# Mutating a nanobody against a heavy metal-binding domain-containing protein

The target was a heavy metal-binding domain-containing protein from Cellvibrionales, possibly a single domain of it.

Target sequence: MPFITDAQFADRTILRTIGVVQGSTVRSKSLPAELSSDHVTLPGAELVTFTADLSEARSQAVDRMKIQAFIQGANAVVSTHFNTSMIDLGATEILVYGTAVIVASPTI

Starting nanobody sequence: QVQLVESGGGSVQAGGSLRLSCAASGSIFSDLNLGWYRQAPGKQRELVAAIFNSGSTYYADFVKGRFTISRDNAKNTVYLQMNSLKPEDTAVYYCKAVPLVRYYEPDRSFYWGQGTQVTVSS

This is the structural model for those sequences.
């Protein structure tokens, strides 16, 4: 299922707007291995464990949004937005939302 | 239009296994997003699992690793392998297809099969 941040596809037409779809995940904050071990972290170095954890969380949130779109009979999602929020006790929410639509290929 | 035919349902003892199949026709199969739903008597139809055209999968929480969805694009078939079956899995199981691309004026945005009965005895 394609999803885009733009409101329109260049190569297909929106036939019907279904409605808002969203997916989220909340992850508990863990101290990354780079900060909790004896190794030296250089200024400006990547926090690889955080990058990996947040990348997985974003993928999970996207999959949850896509399944809401699938349940509603959509074949695409447009106007997709990502939000990352710190919530109570240092937990992080990853939210993605967009507009579920039915699209067709353009006629030649 | 897409036509969907489920098969592989039946009766099994608790702890048993079944493999459901859904054969699709009338569309390019690799362009379908596919899912399995179930409906127990007096309950609403609920999503069990989905597989997208990309191969990405989704499972409802109640599956708890017991079921596996897969697709065979060469056979135009989606499968649900159901292991460790429980009496609460007793339902009619339906295949659903959502075409990724609509060609011409299709009669609907998504399609259902006729369903196949699964009965699990304790």
């Amino acid at each position: 299922m394609p999803f885009i941040t733009d409101a329109q596809f260049a190569d297909r037409t929106i036939l019907r707007t279904i409605g808002v779809v969203q997916g989220s995940t909340v992850r508990s904050k863990s101290l990354p291995a780079e900060l909790s071990s004896d190794h030296v972290t250089l200024p400006g170095a990547e926090l690889v464990t955080f990058t990996a954890d947040l990348s997985e969380a974003r993928s999970q949130a996207v999959d949850r949004m896509k399944i809401q779109a699938f349940i509603q009979g959509a074949n695409a999602v447009v106007s997709t937005h990502f939000n990352t929020s710190m919530i109570d006790l240092g937990a992080t929410e990853i939210l993605v939302y967009g507009t579920a639509v039915i699209v067709a290929s353009p006629t030649i | 239009q897409v036509q969907l035919v489920e098969s592989g349902g039946g009766s099994v003892q608790a702890g048993g296994s079944l493999r459901l199949s859904c054969a699709a026709s009338g569309s390019i199969f690799s362009d379908l997003n596919l899912g399995w739903y179930r409906q127990a008597p007096g309950k609403q139809r609920e999503l069990v699992a989905a597989i997208f055209n990309s191969g990405s999968t989704y499972y409802a929480d109640f599956v708890k690793g017991r079921f596996t969805i897969s697709r065979d694009n060469a056979k135009n078939t989606v499968y649900l392998q159901m292991n460790s079956l429980k009496p609460e899995d007793t339902a009619v199981y339906y295949c659903k297809a959502v075409p990724l691309v609509r060609y011409y004026e299709p009669d609907r945005s998504f399609y259902w099969g006729q369903g196949t009965q699964v009965t699990v005895s304790s």

Every structure and outcome described here came from computation, not from an experiment.

## 1. Tyr58→Leu and Leu100→Ile

Given Tyr58→Leu and Leu100→Ile, the binder was predicted to bind far worse than the starting design. Its Tyr58, in CDR2, had rested against target Ile67, while the backbone of Leu100, in CDR3, had hydrogen-bonded to target Asn75. The mutant could not be placed reliably. Losing the ring or branching close to that backbone might each have hurt.

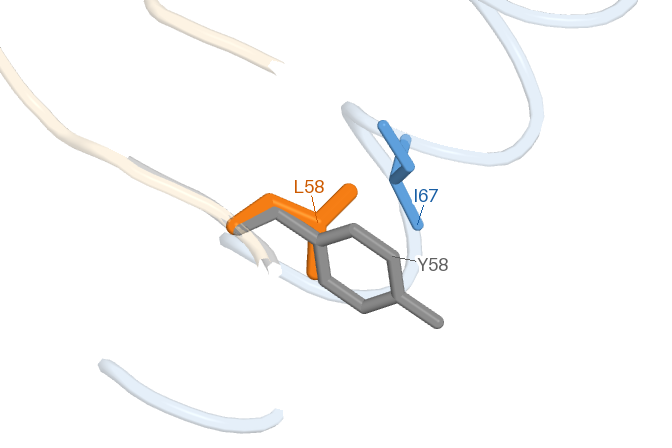
Tyr58→Leu overlaid on the earlier pose, with the old side chain gray, the new one orange and target Ile67 blue. Throughout, dashed lines are the polar contacts of just the one model drawn; a bond that most other predictions lack is treated as absent in the text.

## 2. Asn53→Met

The Asn53→Met mutant was expected to bind less avidly than the best design so far, still the starting nanobody. Asn53, in CDR2, had hydrogen-bonded to the backbone of target Met1. Methionine lacks the amide for that bond, a plausible cause, although its own contacts were uncertain.

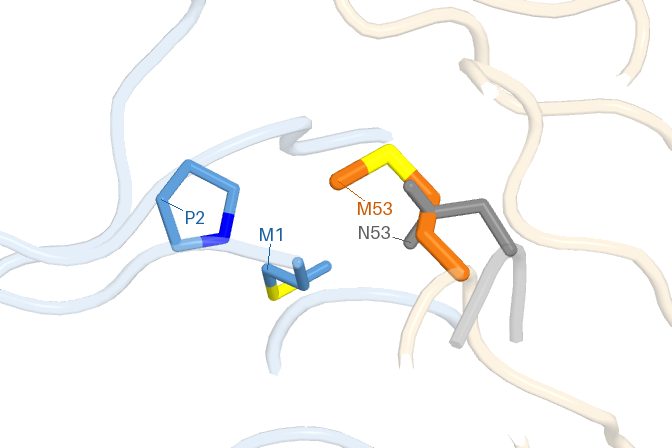
Asn53→Met beside target Met1 and Pro2.

## 3. Phe52→Gln

Carrying Phe52→Gln, the nanobody was modelled as a much weaker binder. This CDR2 ring had touched target Met1 and the helical residues Lys66, Ile67 and Phe70. No dependable pose emerged with glutamine, which is polar and flexible and probably could not cover this largely hydrophobic patch.

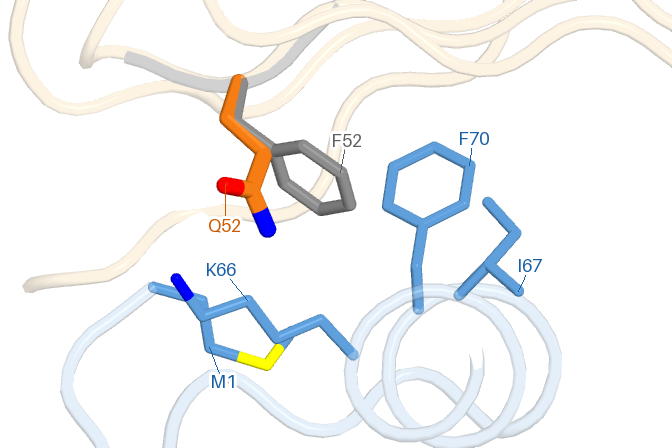
Phe52→Gln overlaid on the earlier pose, with target Met1, Lys66, Ile67 and Phe70.

## 4. Gly35→Leu and Asn53→Gly

Together, Gly35→Leu and Asn53→Gly severely compromised predicted affinity. Gly35, in CDR1, had only grazed target Phe70. Leucine may have crowded that spot, while glycine at binder position 53 removed the side chain that had bonded to target Met1. The pose was uncertain, and the two effects could not be separated.

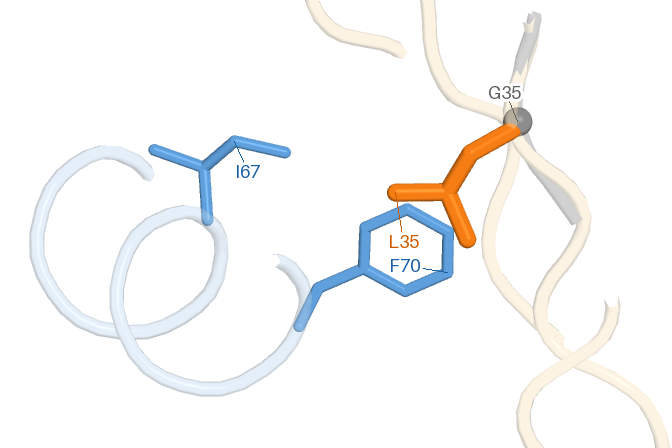
Gly35→Leu overlaid on the earlier pose, with target Ile67 and Phe70.

## 5. Gly35→Leu and Pro99→Val

With Gly35→Leu and Pro99→Val, the binder was predicted to bind much worse. Pro99, in CDR3, had lightly brushed target Asn75. Valine may have loosened a loop that proline restrained, and leucine again added bulk near target Phe70, but there was no trustworthy complex to support either explanation.

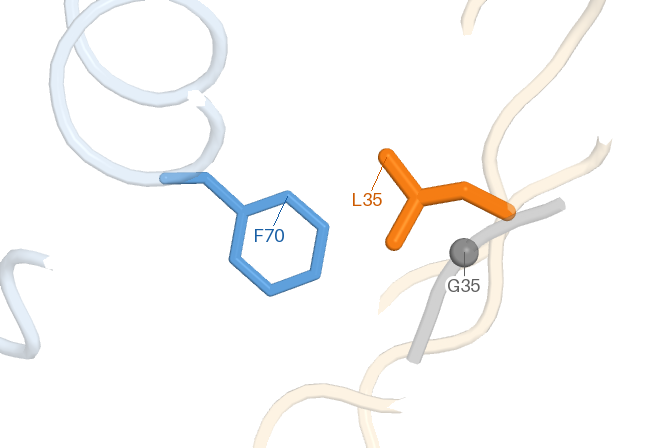
Gly35→Leu beside target Phe70.

## 6. Val101→Tyr

The Val101→Tyr mutant was expected to bind less avidly than the best design so far. Val101, in CDR3, had lain against target Ser105. Where tyrosine settled was unclear, but its large ring may have fitted poorly where a compact side chain had served.

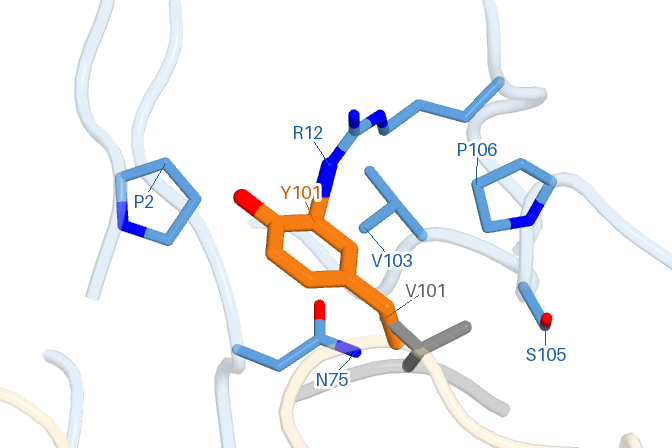
Val101→Tyr among target Pro2, Arg12, Asn75, Val103, Ser105 and Pro106.

## 7. Tyr58→Glu and Tyr103→Glu

Carrying Tyr58→Glu and Tyr103→Glu, the nanobody was computed to be a weaker binder. Its Tyr58 had covered target Ile67, whereas Tyr103, in CDR3, had scarcely reached target Ser105. The new contacts were unresolved. A carboxylate is a poor partner for isoleucine, though either mutation could have been responsible.

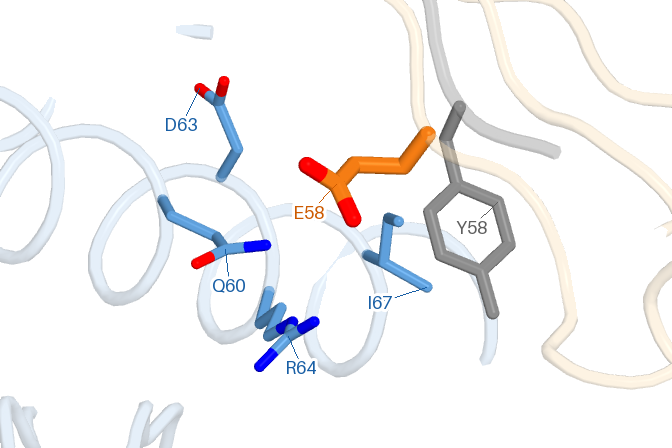
Tyr58→Glu near target Gln60, Asp63, Arg64 and Ile67.

## 8. Asn53→Leu and Lys96→Leu

The Asn53→Leu and Lys96→Leu mutations sharply reduced predicted affinity. Lys96, in CDR3, had leaned on target Phe70 and hydrogen-bonded to the backbone of target Phe70 and Ile71. Leucine side chains could supply neither those bonds nor the one from binder Asn53 to target Met1, which may explain why no convincing pose was found.

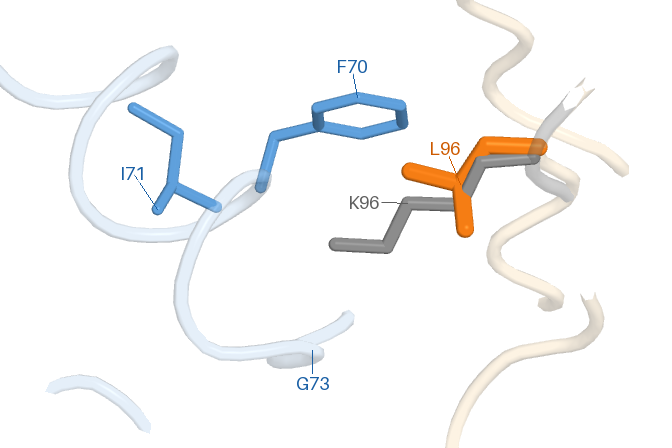
Lys96→Leu overlaid on the earlier pose, with target Phe70, Ile71 and Gly73.

## 9. Tyr103→Thr and Ser109→Ala

Given Tyr103→Thr and Ser109→Ala, the binder was predicted to bind far worse. In CDR3, Tyr103 had skimmed target Ser105, and Ser109 had sat against target Ile102. The mutant's placement was unreliable, and these modest contacts did not explain so large a loss.

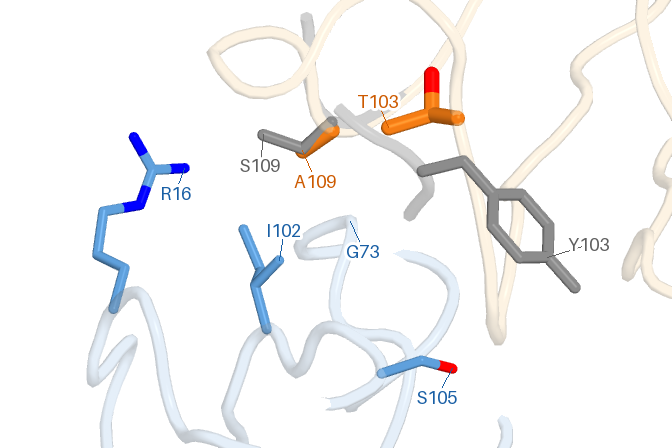
Ser109→Ala and Tyr103→Thr overlaid on the earlier pose, with target Arg16, Gly73, Ile102 and Ser105.

## 10. Lys96→Arg

The Lys96→Arg mutant was expected to bind less avidly than the best design so far. Arginine kept the positive charge, so charge alone seemed insufficient. Its contacts remained uncertain, but its broad guanidinium group may have suited the backbone of target Phe70 and Ile71 less well than lysine's small amino group.

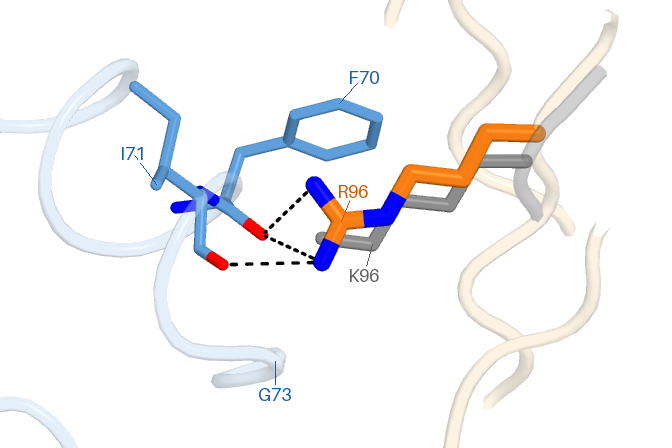
Lys96→Arg beside target Phe70, Ile71 and Gly73.

## 11. Gly35→Asn and Leu100→Tyr

Carrying Gly35→Asn and Leu100→Tyr, the nanobody was modelled as a far weaker binder, with no well-defined pose. Asparagine, like leucine, may have needed more room than existed near target Phe70. Tyrosine might also have disturbed the binder's backbone bond to target Asn75. Neither position was mutated alone.

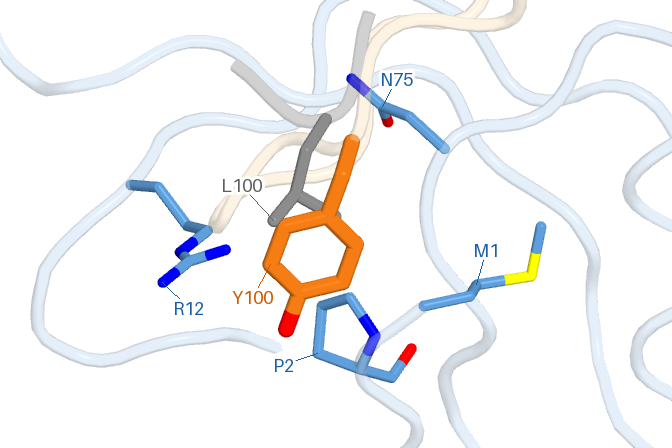
Leu100→Tyr overlaid on the earlier pose, with target Met1, Pro2, Arg12 and Asn75.

## 12. Pro106→Ala

The Pro106→Ala mutation boosted predicted affinity and was carried forward. Neither residue at this CDR3 position made lasting contact with the target, but binder Val101 gained a contact with target Ala104. Removing proline's backbone constraint may have let the loop settle better along the target strand.

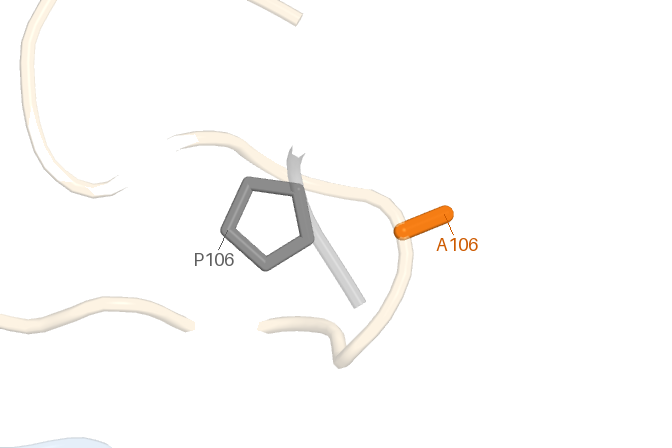
Pro106→Ala in the binder, with no target residue near enough to draw.

## 13. Pro99→Tyr and Leu100→His

With Pro99→Tyr and Leu100→His added, the binder was predicted to bind far worse than the Ala106 design. In that design, both CDR3 positions had hydrogen-bonded through their backbones to target Asn75. Two aromatic replacements may have distorted this stretch, although the mutant could not be positioned with confidence.

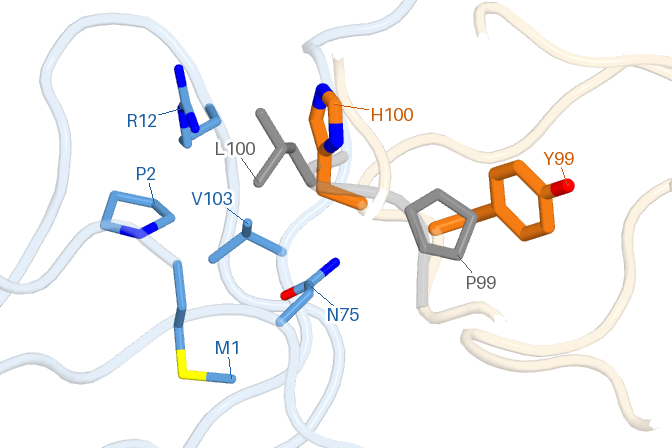
Leu100→His and Pro99→Tyr overlaid on the earlier pose, with target Met1, Pro2, Arg12, Asn75 and Val103.

## 14. Tyr103→Arg and Phe110→Asp

The mutant with Tyr103→Arg and Phe110→Asp was expected to bind more avidly than the best design so far, and both mutations were kept. In CDR3, Arg103 made no steady contact where tyrosine had brushed target Ser105, and Asp110 only grazed target Gly73, against which phenylalanine had rested. These diminished contacts did not explain the gain. Charged residues may simply have suited the edge of the interface.

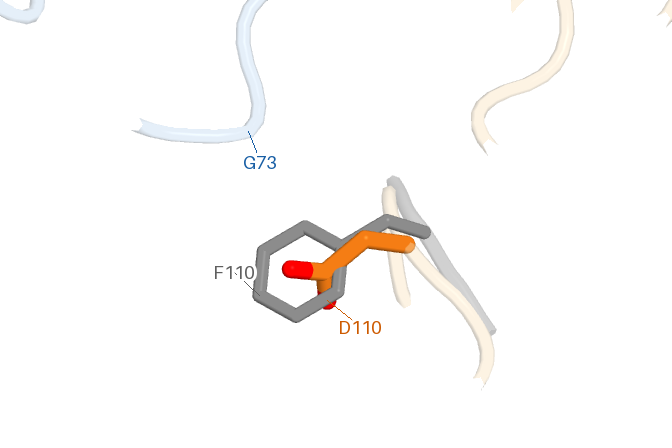
Phe110→Asp beside target Gly73.

## 15. Asn33→Phe and Leu34→Pro

Carrying Asn33→Phe and Leu34→Pro, the nanobody was computed to be a much weaker binder than design 14. In CDR1, Phe33 kept asparagine's contact with target Phe70 and also reached target Met1, while position 34 remained marginal to Phe70. However, binder Phe52 lost its contact with target Met1, binder Asn53 lost its hydrogen bond there, and framework Leu47 parted from target Ile67. The new ring may have displaced its neighbours, or proline may have bent the backbone.

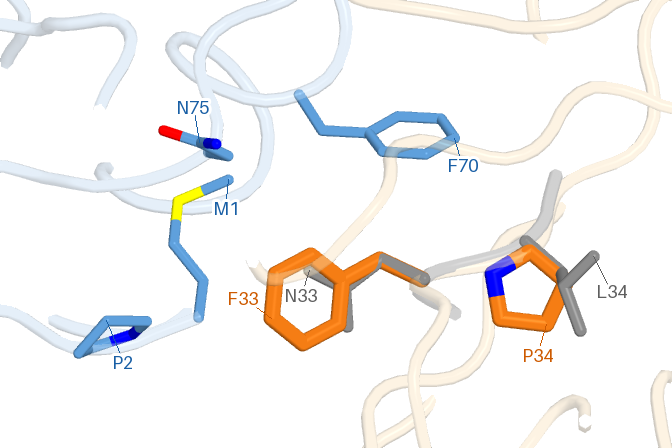
Asn33→Phe and Leu34→Pro near target Met1, Pro2, Phe70 and Asn75.

## 16. Arg102→Leu and Ser109→Ala

The Arg102→Leu and Ser109→Ala mutations raised predicted affinity over design 14 and were retained. In CDR3, Leu102 gave up arginine's contact with target Leu15 but still met target Ile102 and Ala104. It kept a backbone-to-backbone hydrogen bond with target Val103 and added one with target Ser105. Binder Ala109 touched target Asn75 as well as Ile102. Elsewhere, binder Val101 reached target Val103, and the backbone of binder Asp107 bonded to target Arg16.

The nonpolar replacements may have seated the loop more closely along the strand, but neither could be credited alone. Ser109→Ala had also appeared in design 9, so its partner mutation or background apparently mattered.

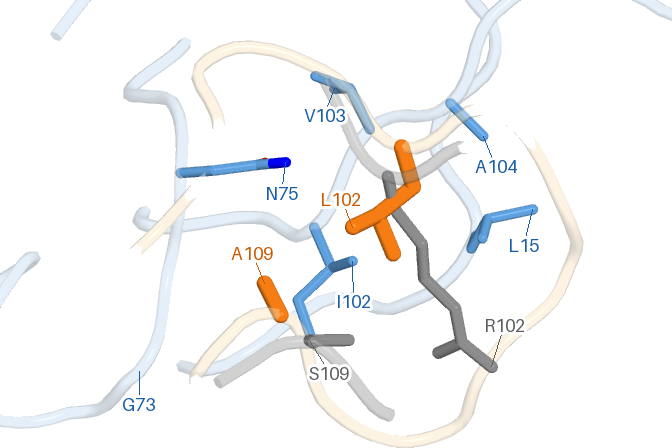
Arg102→Leu and Ser109→Ala among target Leu15, Gly73, Asn75, Ile102, Val103 and Ala104.

## What the target wanted from a binder

Design 16 was the best overall and was predicted to bind far better than the start. It carried Arg102→Leu, Tyr103→Arg, Pro106→Ala, Ser109→Ala and Phe110→Asp, all in CDR3.

Final sequence: QVQLVESGGGSVQAGGSLRLSCAASGSIFSDLNLGWYRQAPGKQRELVAAIFNSGSTYYADFVKGRFTISRDNAKNTVYLQMNSLKPEDTAVYYCKAVPLVLRYEADRADYWGQGTQVTVSS

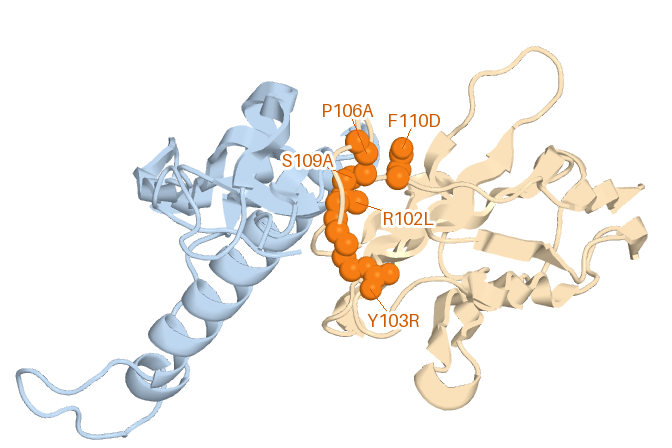
The final complex, with the target pale blue, the binder pale orange and the mutated side chains as orange spheres.

The predictions favored preserving the binder surface facing the target helix. There, binder Asn33, Tyr37, Ala50 and Val98 met target Phe70, and binder Leu47 covered target Ile67 and Ile71. Single mutations supported keeping an aromatic ring at binder position 52, along with Asn53 and Lys96 for hydrogen bonds to the target backbone. Paired mutations suggested, less firmly, keeping the binder's small Gly35, aromatic Tyr58, and Pro99 and Leu100.

Along the target strand, the predictions favored aliphatic side chains at binder positions 101, 102 and 109, backbone pairing with target Val103 and Ser105, and alanine over proline at binder position 106. They also favored Arg103 and Asp110 together at the binder's periphery. They disfavored a polar replacement for binder Phe52, a bulky ring at 101, the combination of Phe33 and Pro34, and even the conservative exchange of Lys96 for arginine.